Designing a minibinder against a bacterial pyruvate dehydrogenase acetyltransferase

How does a small protein cover an oily patch while also accommodating the charges around it? That is the problem at this site on the dihydrolipoyllysine-residue acetyltransferase component of bacterial pyruvate dehydrogenase. The target's hydrophobic F49, V53, L124, I234 and L235 lie among acidic D48, E56 and D229 and basic R125, R231 and R232. Every structure and binding effect here, however plausible, is computed rather than measured.

Target sequence: MDFAKFGPIETKPLSRIQKISGANLSRNWVMIPHVTFNDECDITELEDFRKTVGKEWEKSGLKISPLAFIIKAAAEALKAFPTFNSSLDGDNLVLKQYYHIGFAADTPNGLVVPVIKDADKKGLRQIAQELTDLSKLAREGKLKPTDMQGATFTISSLGGIGGTSFTPIVNAPEVAILGVCKSQIKPVWNGKEFAPRLMCPLSLSFDHRVIDGAAAARFTVHLGKLLSDVRRLIL

Starting binder, 74 residues: MDPLLRDRVELLDIYLRKGGPAAETVAERARRGLSAIIDEWNRRFPEERFPASESMTPADLNDLVRRYLARARQ

Modelled complex:
Amino acid sequence: MDFAKFGPIETKPLSRIQKISGANLSRNWVMIPHVTFNDECDITELEDFRKTVGKEWEKSGLKISPLAFIIKAAAEALKAFPTFNSSLDGDNLVLKQYYHIGFAADTPNGLVVPVIKDADKKGLRQIAQELTDLSKLAREGKLKPTDMQGATFTISSLGGIGGTSFTPIVNAPEVAILGVCKSQIKPVWNGKEFAPRLMCPLSLSFDHRVIDGAAAARFTVHLGKLLSDVRRLIL
Amino acid sequence: MDPLLRDRVELLDIYLRKGGPAAETVAERARRGLSAIIDEWNRRFPEERFPASESMTPADLNDLVRRYLARARQ
Repeated sequence: MDFAKFGPIETKPLSRIQKISGANLSRNWVMIPHVTFNDECDITELEDFRKTVGKEWEKSGLKISPLAFIIKAAAEALKAFPTFNSSLDGDNLVLKQYYHIGFAADTPNGLVVPVIKDADKKGLRQIAQELTDLSKLAREGKLKPTDMQGATFTISSLGGIGGTSFTPIVNAPEVAILGVCKSQIKPVWNGKEFAPRLMCPLSLSFDHRVIDGAAAARFTVHLGKLLSDVRRLIL
Repeated sequence: MDPLLRDRVELLDIYLRKGGPAAETVAERARRGLSAIIDEWNRRFPEERFPASESMTPADLNDLVRRYLARARQ
């Protein structure tokens, strides 16, 4: 296509990361029959707790983001729903008994997915520290290949930007990916009145060859319950 | 002390001080996690034993958290 026929243009080469990511995303989109289940959960109490934890940890310079809690909750949910922690390998379903949670990070050169390994064996403080360290390495372009390998489940959080939902692309060979959008205060009926609640949108994309819609709904609802009750998450 | 258990006790302390739900509810919903904390404590400090999670009162829970963190701080 000769775009210059229609007006002035500028040409920029894609970065190496953009080229590799684009090829992978195209393959995953074409090869995986995607479905996305959308829901939202009440994180009013979780956010209040996160702010309190953040103040406590200010002295040691450690920041705590909502993503740290979501990673912890995902690791717990994957134990309850093993199929979501699997991969399709030919005629076999590989059920993984380790829990490595990837998180998508946008960088100037493209999308990368650092991995928090053994997320089920790490406390919130350690997860928060690793998130900070891996995010810094991602921005600096210093992630090693091993830092981006071996995820069993991936989270793509757009909570700092916006949106009510999206259809994240499954990161093969994983079978599901959780999208998290911007939380917003909403009036929620409590049986007596409308009360202000902080609602977090969740978008779960999954490989429908492995996971059906009912299973996706149950997983997402369960994850929402973990995020809505701080006691379930810290104990 | 186990670092994972210490992390859980730290977060529980913050939660209880903020005015979270009654200790009975916490013990009921997280019995397995609380049992691990109690078992580790009772093993390390047999002179200061706490009851099983099913028998733990709110006072016992607050006391366990307080003493656990005091020893973790040295």

The binder lays its first helix across the site, while its second helix rests near the target's R231. Every residue named below with a number of 45 or higher belongs to the target, and the rest to the binder. Each mutant is made from, and compared with, the working design, meaning the best so far.

1. Would D7L, E10W and I14L together tighten or loosen the grip on the target? Loosen it, the prediction says. In the first helix, D7 hydrogen-bonds to the target's backbone at L124 and R125, E10 bonds to W57 and forms a salt bridge with R125, and I14 lies against F49, T52, V53 and E56. The mutant cannot be placed reliably. Losing both carboxylates may matter, though the three replacements cannot be separated.

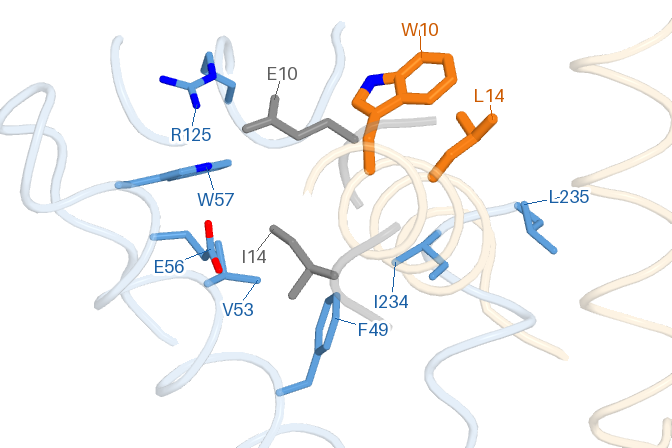
I14L and E10W are overlaid on the working design's pose near F49, W57 and R125, with old side chains gray, new ones orange and target residues blue. Dashes in these pictures mark polar contacts in a single prediction; the text goes by what most predictions agree on, which may be fewer bonds.

2. How would binding shift if the binder took on E10K, L11Q and A30M? It would likely weaken, and no dependable binding arrangement emerges. E10K reverses the charge facing R125. L11Q puts a polar amide where leucine nestles among F49, V53, L124 and I234, while A30M enlarges a loop residue touching L235. Any of these could contribute.

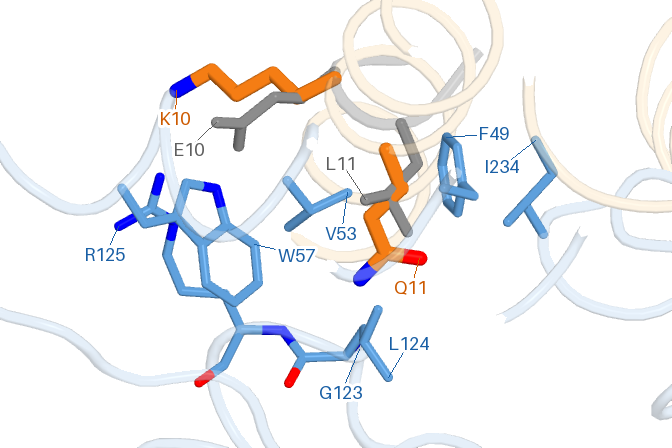
L11Q and E10K are overlaid on the working design's pose near F49, L124 and R125.

3. What is the likely effect of D7Y alone? A predicted loss in binding, with the mutant's position left uncertain. Aspartate sits against G123, and its compact carboxylate can accept hydrogen bonds from the backbone NH groups of L124 and R125. A bulky tyrosine probably cannot reproduce that fit.

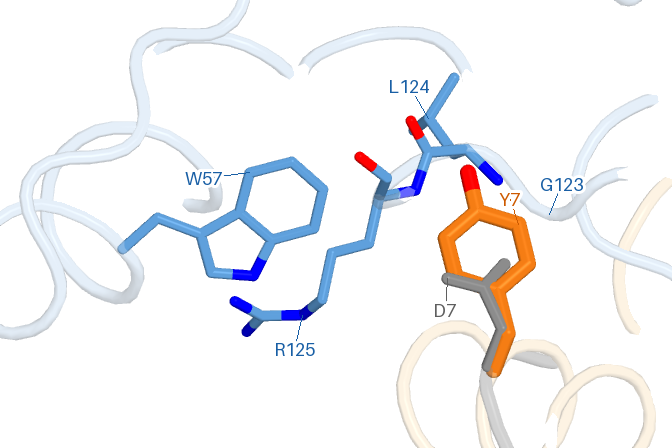
D7Y is overlaid on the working design's pose beside G123, L124 and R125.

4. How do L11H and K18E rate as modifications to binding? Harmful, most likely, and the model finds no convincing placement. Histidine brings polar nitrogens to the oily patch that L11 covers. K18, late in the first helix, touches T52 and pairs with D48, which glutamate would be expected to repel. Either could explain the result.

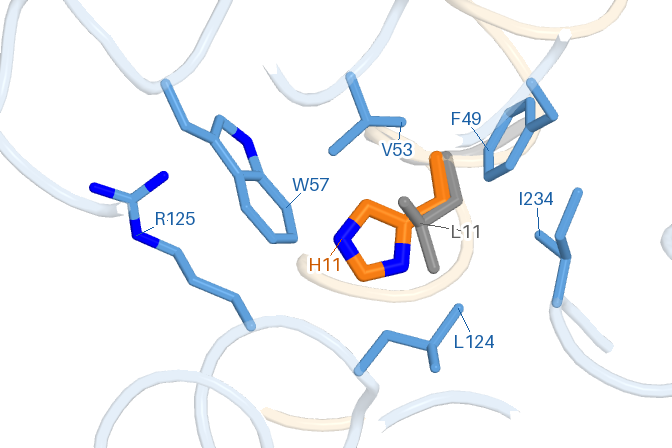
L11H is shown near F49, V53, L124 and I234.

5. What happens to binding in the mutant carrying D7Y and L11I? It likely goes down, again without a trustworthy bound structure. Isoleucine keeps position 11 hydrophobic but branches closer to the backbone. Since D7Y already fares worse alone, this says little about isoleucine except that it does not rescue the tyrosine.

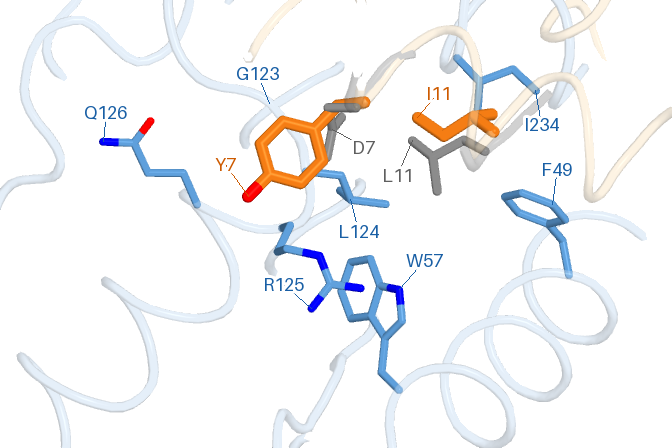
L11I and D7Y are overlaid on the working design's pose near F49, G123, L124 and I234.

6. Should L12F and Y15M go into a binder being refined for affinity? No; they are predicted to undermine binding. In the first helix, L12 touches L235, and Y15 rests against F49, V230, R231 and I234. Their successors' contacts cannot be established. Both replacements are hydrophobic, which suggests that shape matters as well as oiliness.

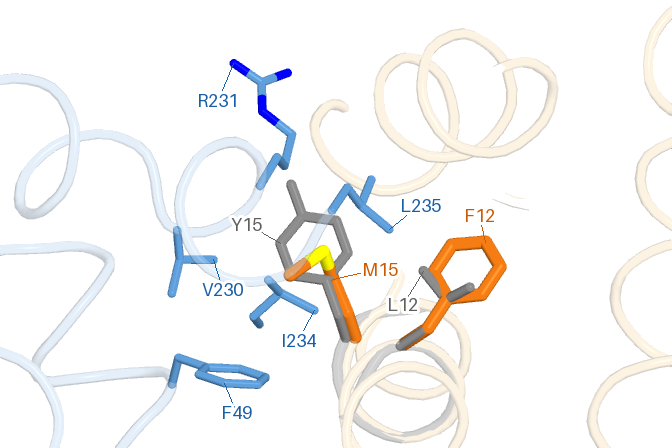
Y15M and L12F are shown near F49, R231, I234 and L235.

7. Would E10R, Y15R and A30V tighten or loosen the grip? Probably loosen it, and how the mutant would dock is unclear. The new arginines take positions facing the target's own R125 and R231, so repulsion is plausible. Y15's ring is also lost, and valine adds bulk beside L235. No single cause stands out.

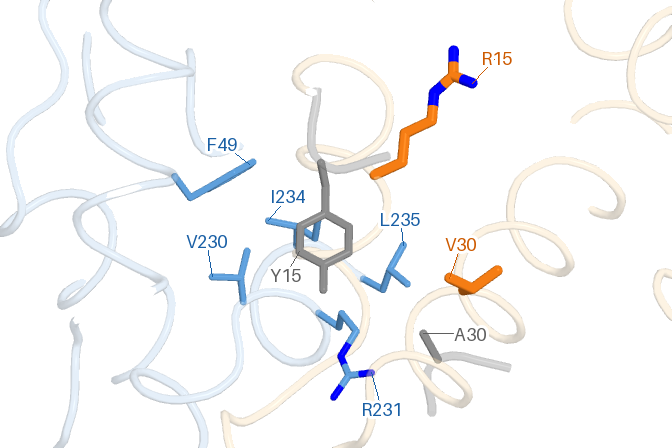
Y15R and A30V are overlaid on the working design's pose near F49, R231 and L235.

8. How would binding shift with I14E? It would likely weaken, with no reliable complex to inspect. Isoleucine covers F49, T52, V53 and part of E56. Glutamate would bring a charge against nonpolar surface and close to another carboxylate, probably a poor match on both counts.

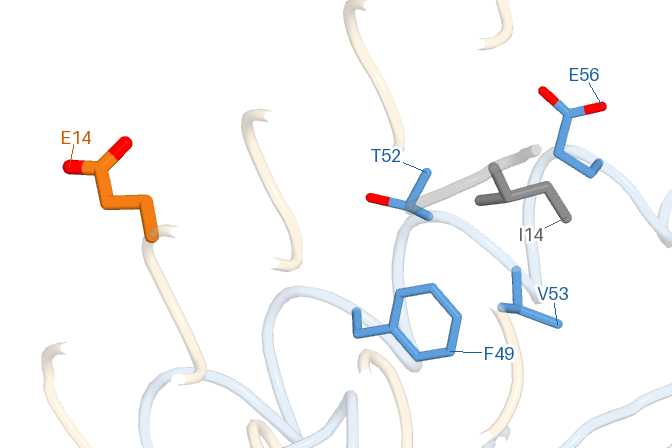
I14E is overlaid on the working design's pose near F49, T52, V53 and E56.

9. What is the likely effect of A36Q? A predicted gain in binding. Position 36 lies in the third helix, where neither alanine nor glutamine touches the target consistently, so the contacts do not explain the gain. A36Q joins the working design.

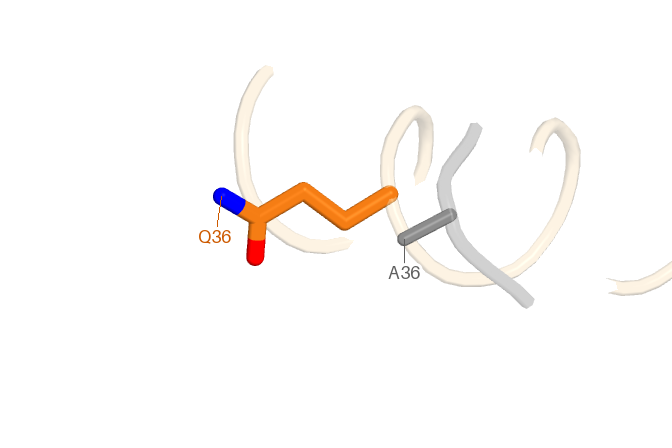
A36Q is shown with no target residue close enough to draw.

10. How do R8G and L11Q rate? Very harmful, by prediction, and the mutant has no credible placement. R8 only grazes I234 and L235, but glycine tends to destabilize helices, and this helix carries most of the interface. Glutamine also makes position 11 polar against F49, L124 and I234. Both effects may be at work.

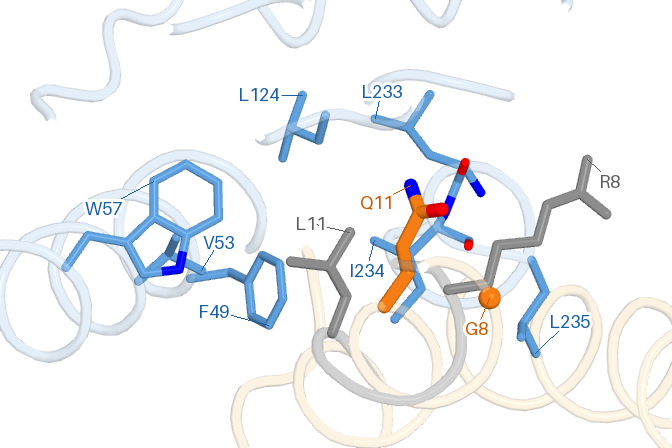
L11Q and R8G are overlaid on the working design's pose near F49, L124, I234 and L235.

11. What happens to binding with E10K alone? It likely goes down. The salt bridge to R125 disappears, and lysine finds no lasting partner. The binder's D7 also loses its contact with G123 and its hydrogen bonds to the L124 and R125 backbone. Reversing one charge thus appears to unsettle a neighboring anchor.

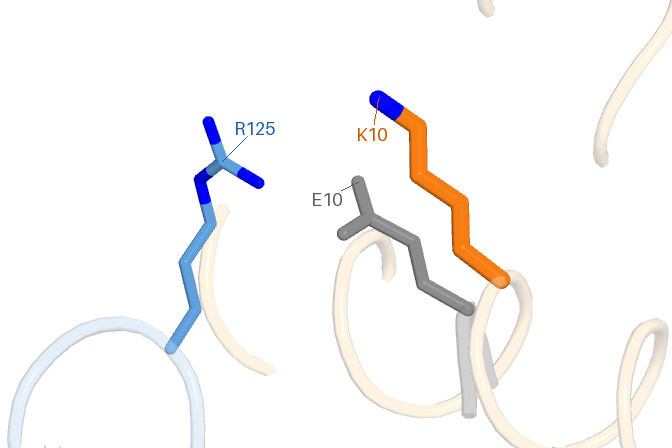
E10K is shown with the target's R125.

12. Should Y15H be adopted? No; it is expected to weaken binding. Histidine still meets R231 and I234 but gives up tyrosine's contacts with F49 and V230. The smaller, more polar ring apparently cannot span this part of the site.

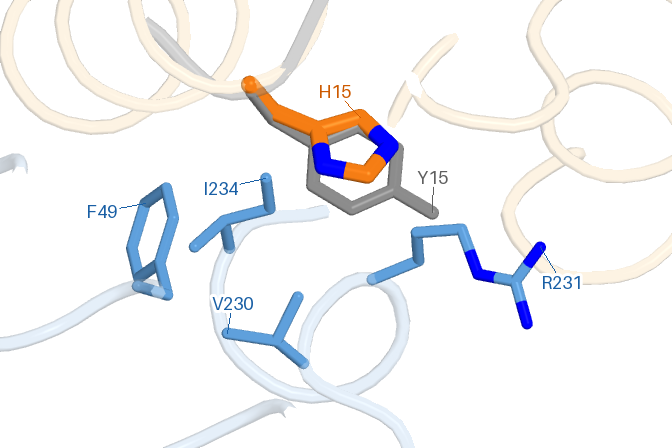
Y15H is shown near F49, V230, R231 and I234.

13. Would D7S, R8F and A30G tighten or loosen the grip? Loosen it greatly, according to the model, which cannot settle on a bound arrangement. Serine lacks D7's carboxylate for the L124 and R125 backbone. Phenylalanine sets a rigid ring near I234 and L235, and glycine removes the methyl group touching L235. Their separate costs are unknown.

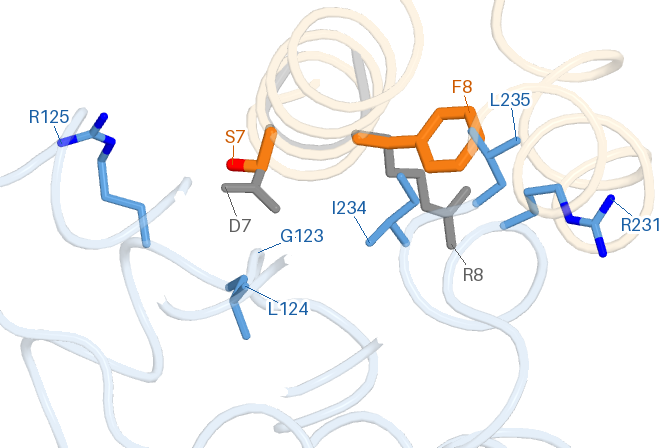
D7S and R8F are overlaid on the working design's pose near L124, R125, I234 and L235.

14. How would binding shift if the binder took on G20Y and T25S? It would probably strengthen. G20, in the loop after the first helix, has no regular target contact. Tyrosine there lies against E45, D48 and F49, hydrogen-bonding to D48 and the backbone of F49. In the second helix, S25 hydrogen-bonds to R231, which threonine only brushes. The binder's R8 also gains a bond to the L235 backbone, and A22 now meets R231. The broader interface plausibly explains the gain, though neither replacement is tested alone. Both enter the working design.

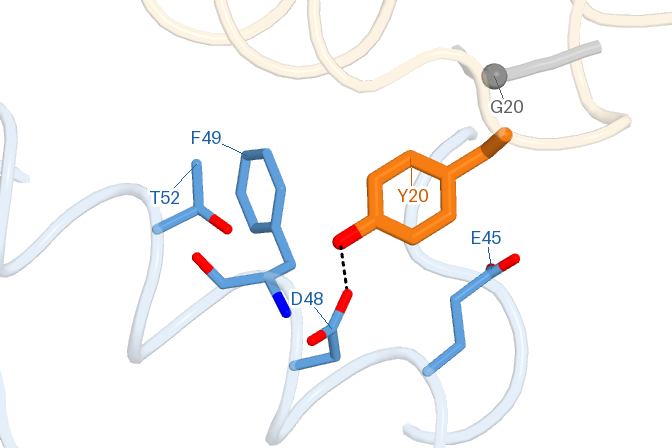
G20Y is shown near E45, D48, F49 and T52.

15. What is the likely effect of D7E with R17W? A large predicted loss in binding. E7 keeps both backbone hydrogen bonds and adds contact with W57. W17, in the first helix, touches T52 but gives up arginine's salt bridge to E56. Elsewhere L11 gains V53 and W57, and K18 gains T52, while L4 loses K122, Y15 loses F49 and A22 loses R231. The longer acid may shift the helix, or the missing salt bridge may be costly. New contacts alone do not guarantee a better design.

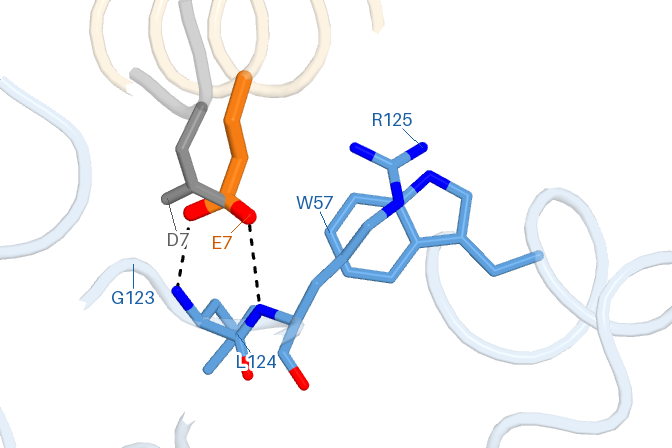
D7E is shown near W57, G123, L124 and R125.

16. How do A22G, R29A and R31P rate? Beneficial, most likely. In the second helix, G22 trades alanine's nonpolar contact with R231 for a backbone hydrogen bond to it. A29 still touches R231, giving up a salt bridge to D229 but also removing a positive charge beside R231. Position 31, in the third helix, stays clear of the target, and L11 gains contact with V53. Eased repulsion and the new bond may help, but the credit cannot be divided. All three join the working design.

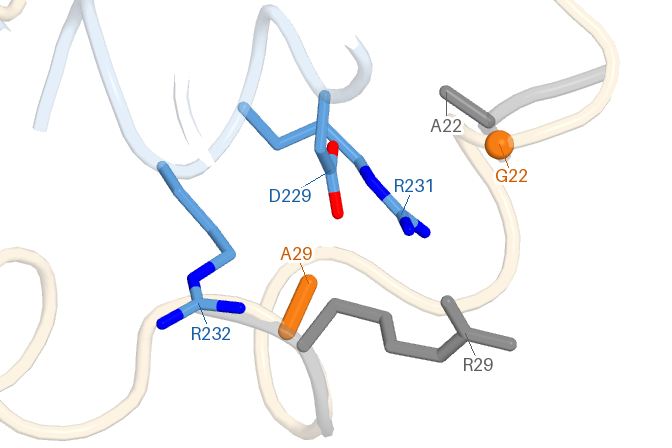
R29A and A22G are shown near D229, R231 and R232.

17. What happens to binding with D7Y, L11Q and A29M? It likely drops sharply, and the complex can no longer be modelled with confidence. D7Y removes the carboxylate that holds the target's backbone, L11Q makes a hydrophobic anchor polar, and A29M lengthens the side chain against R231. Only D7Y is shown to be unfavorable by itself.

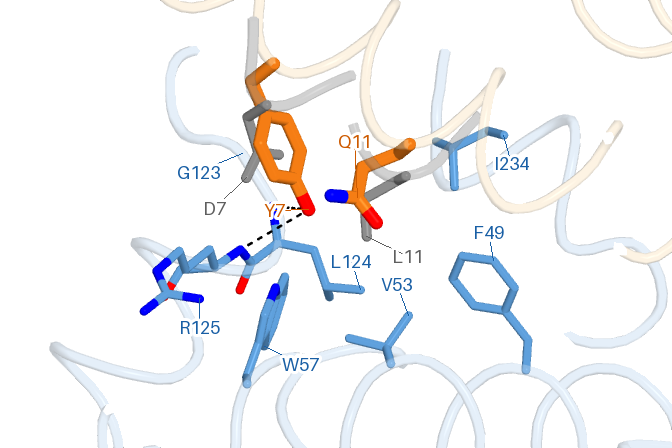
L11Q and D7Y are shown near F49, V53, L124 and R125.

The best design overall is mutant 16, which carries G20Y, A22G, T25S, R29A, R31P and A36Q. It is predicted to bind far better than the starting binder, and its interface is modelled with confidence.

Final sequence: MDPLLRDRVELLDIYLRKGYPGAESVAEAAPRGLSQIIDEWNRRFPEERFPASESMTPADLNDLVRRYLARARQ

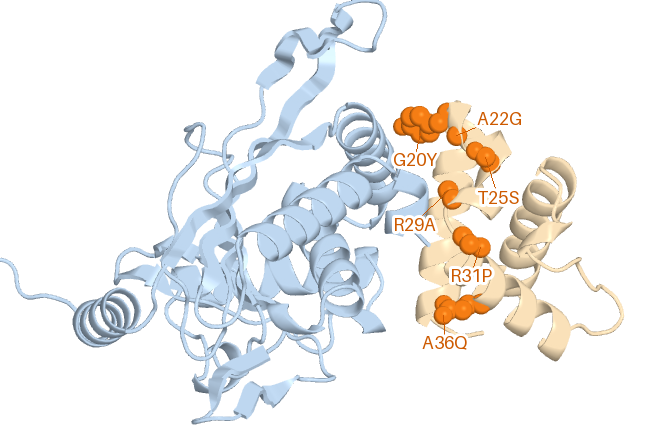
The final complex shows the target in pale blue, the binder in pale orange and side chains that differ from the start as orange spheres.

What, then, does this target want? The predictions favor a first helix with hydrophobic L11 and I14 over F49 and V53, and a large aromatic Y15 reaching from F49 to V230, R231 and I234. Around that core they favor a short acid at position 7 for the L124 and R125 backbone, and an acid at 10 for R125. The best design also keeps R17 paired with E56, and L4, R8, L12, V26 and A30 along the edges.

Beyond that helix, the predictions favor tyrosine at 20 against E45, D48 and F49, and small, uncharged residues at 22, 25 and 29 around R231, though these are supported only in combination. They disfavor tyrosine at 7, a positive charge at 10, an acid at 14 and histidine at 15. Polar residues at 11 also look best avoided, although that evidence comes only from mutants with other replacements.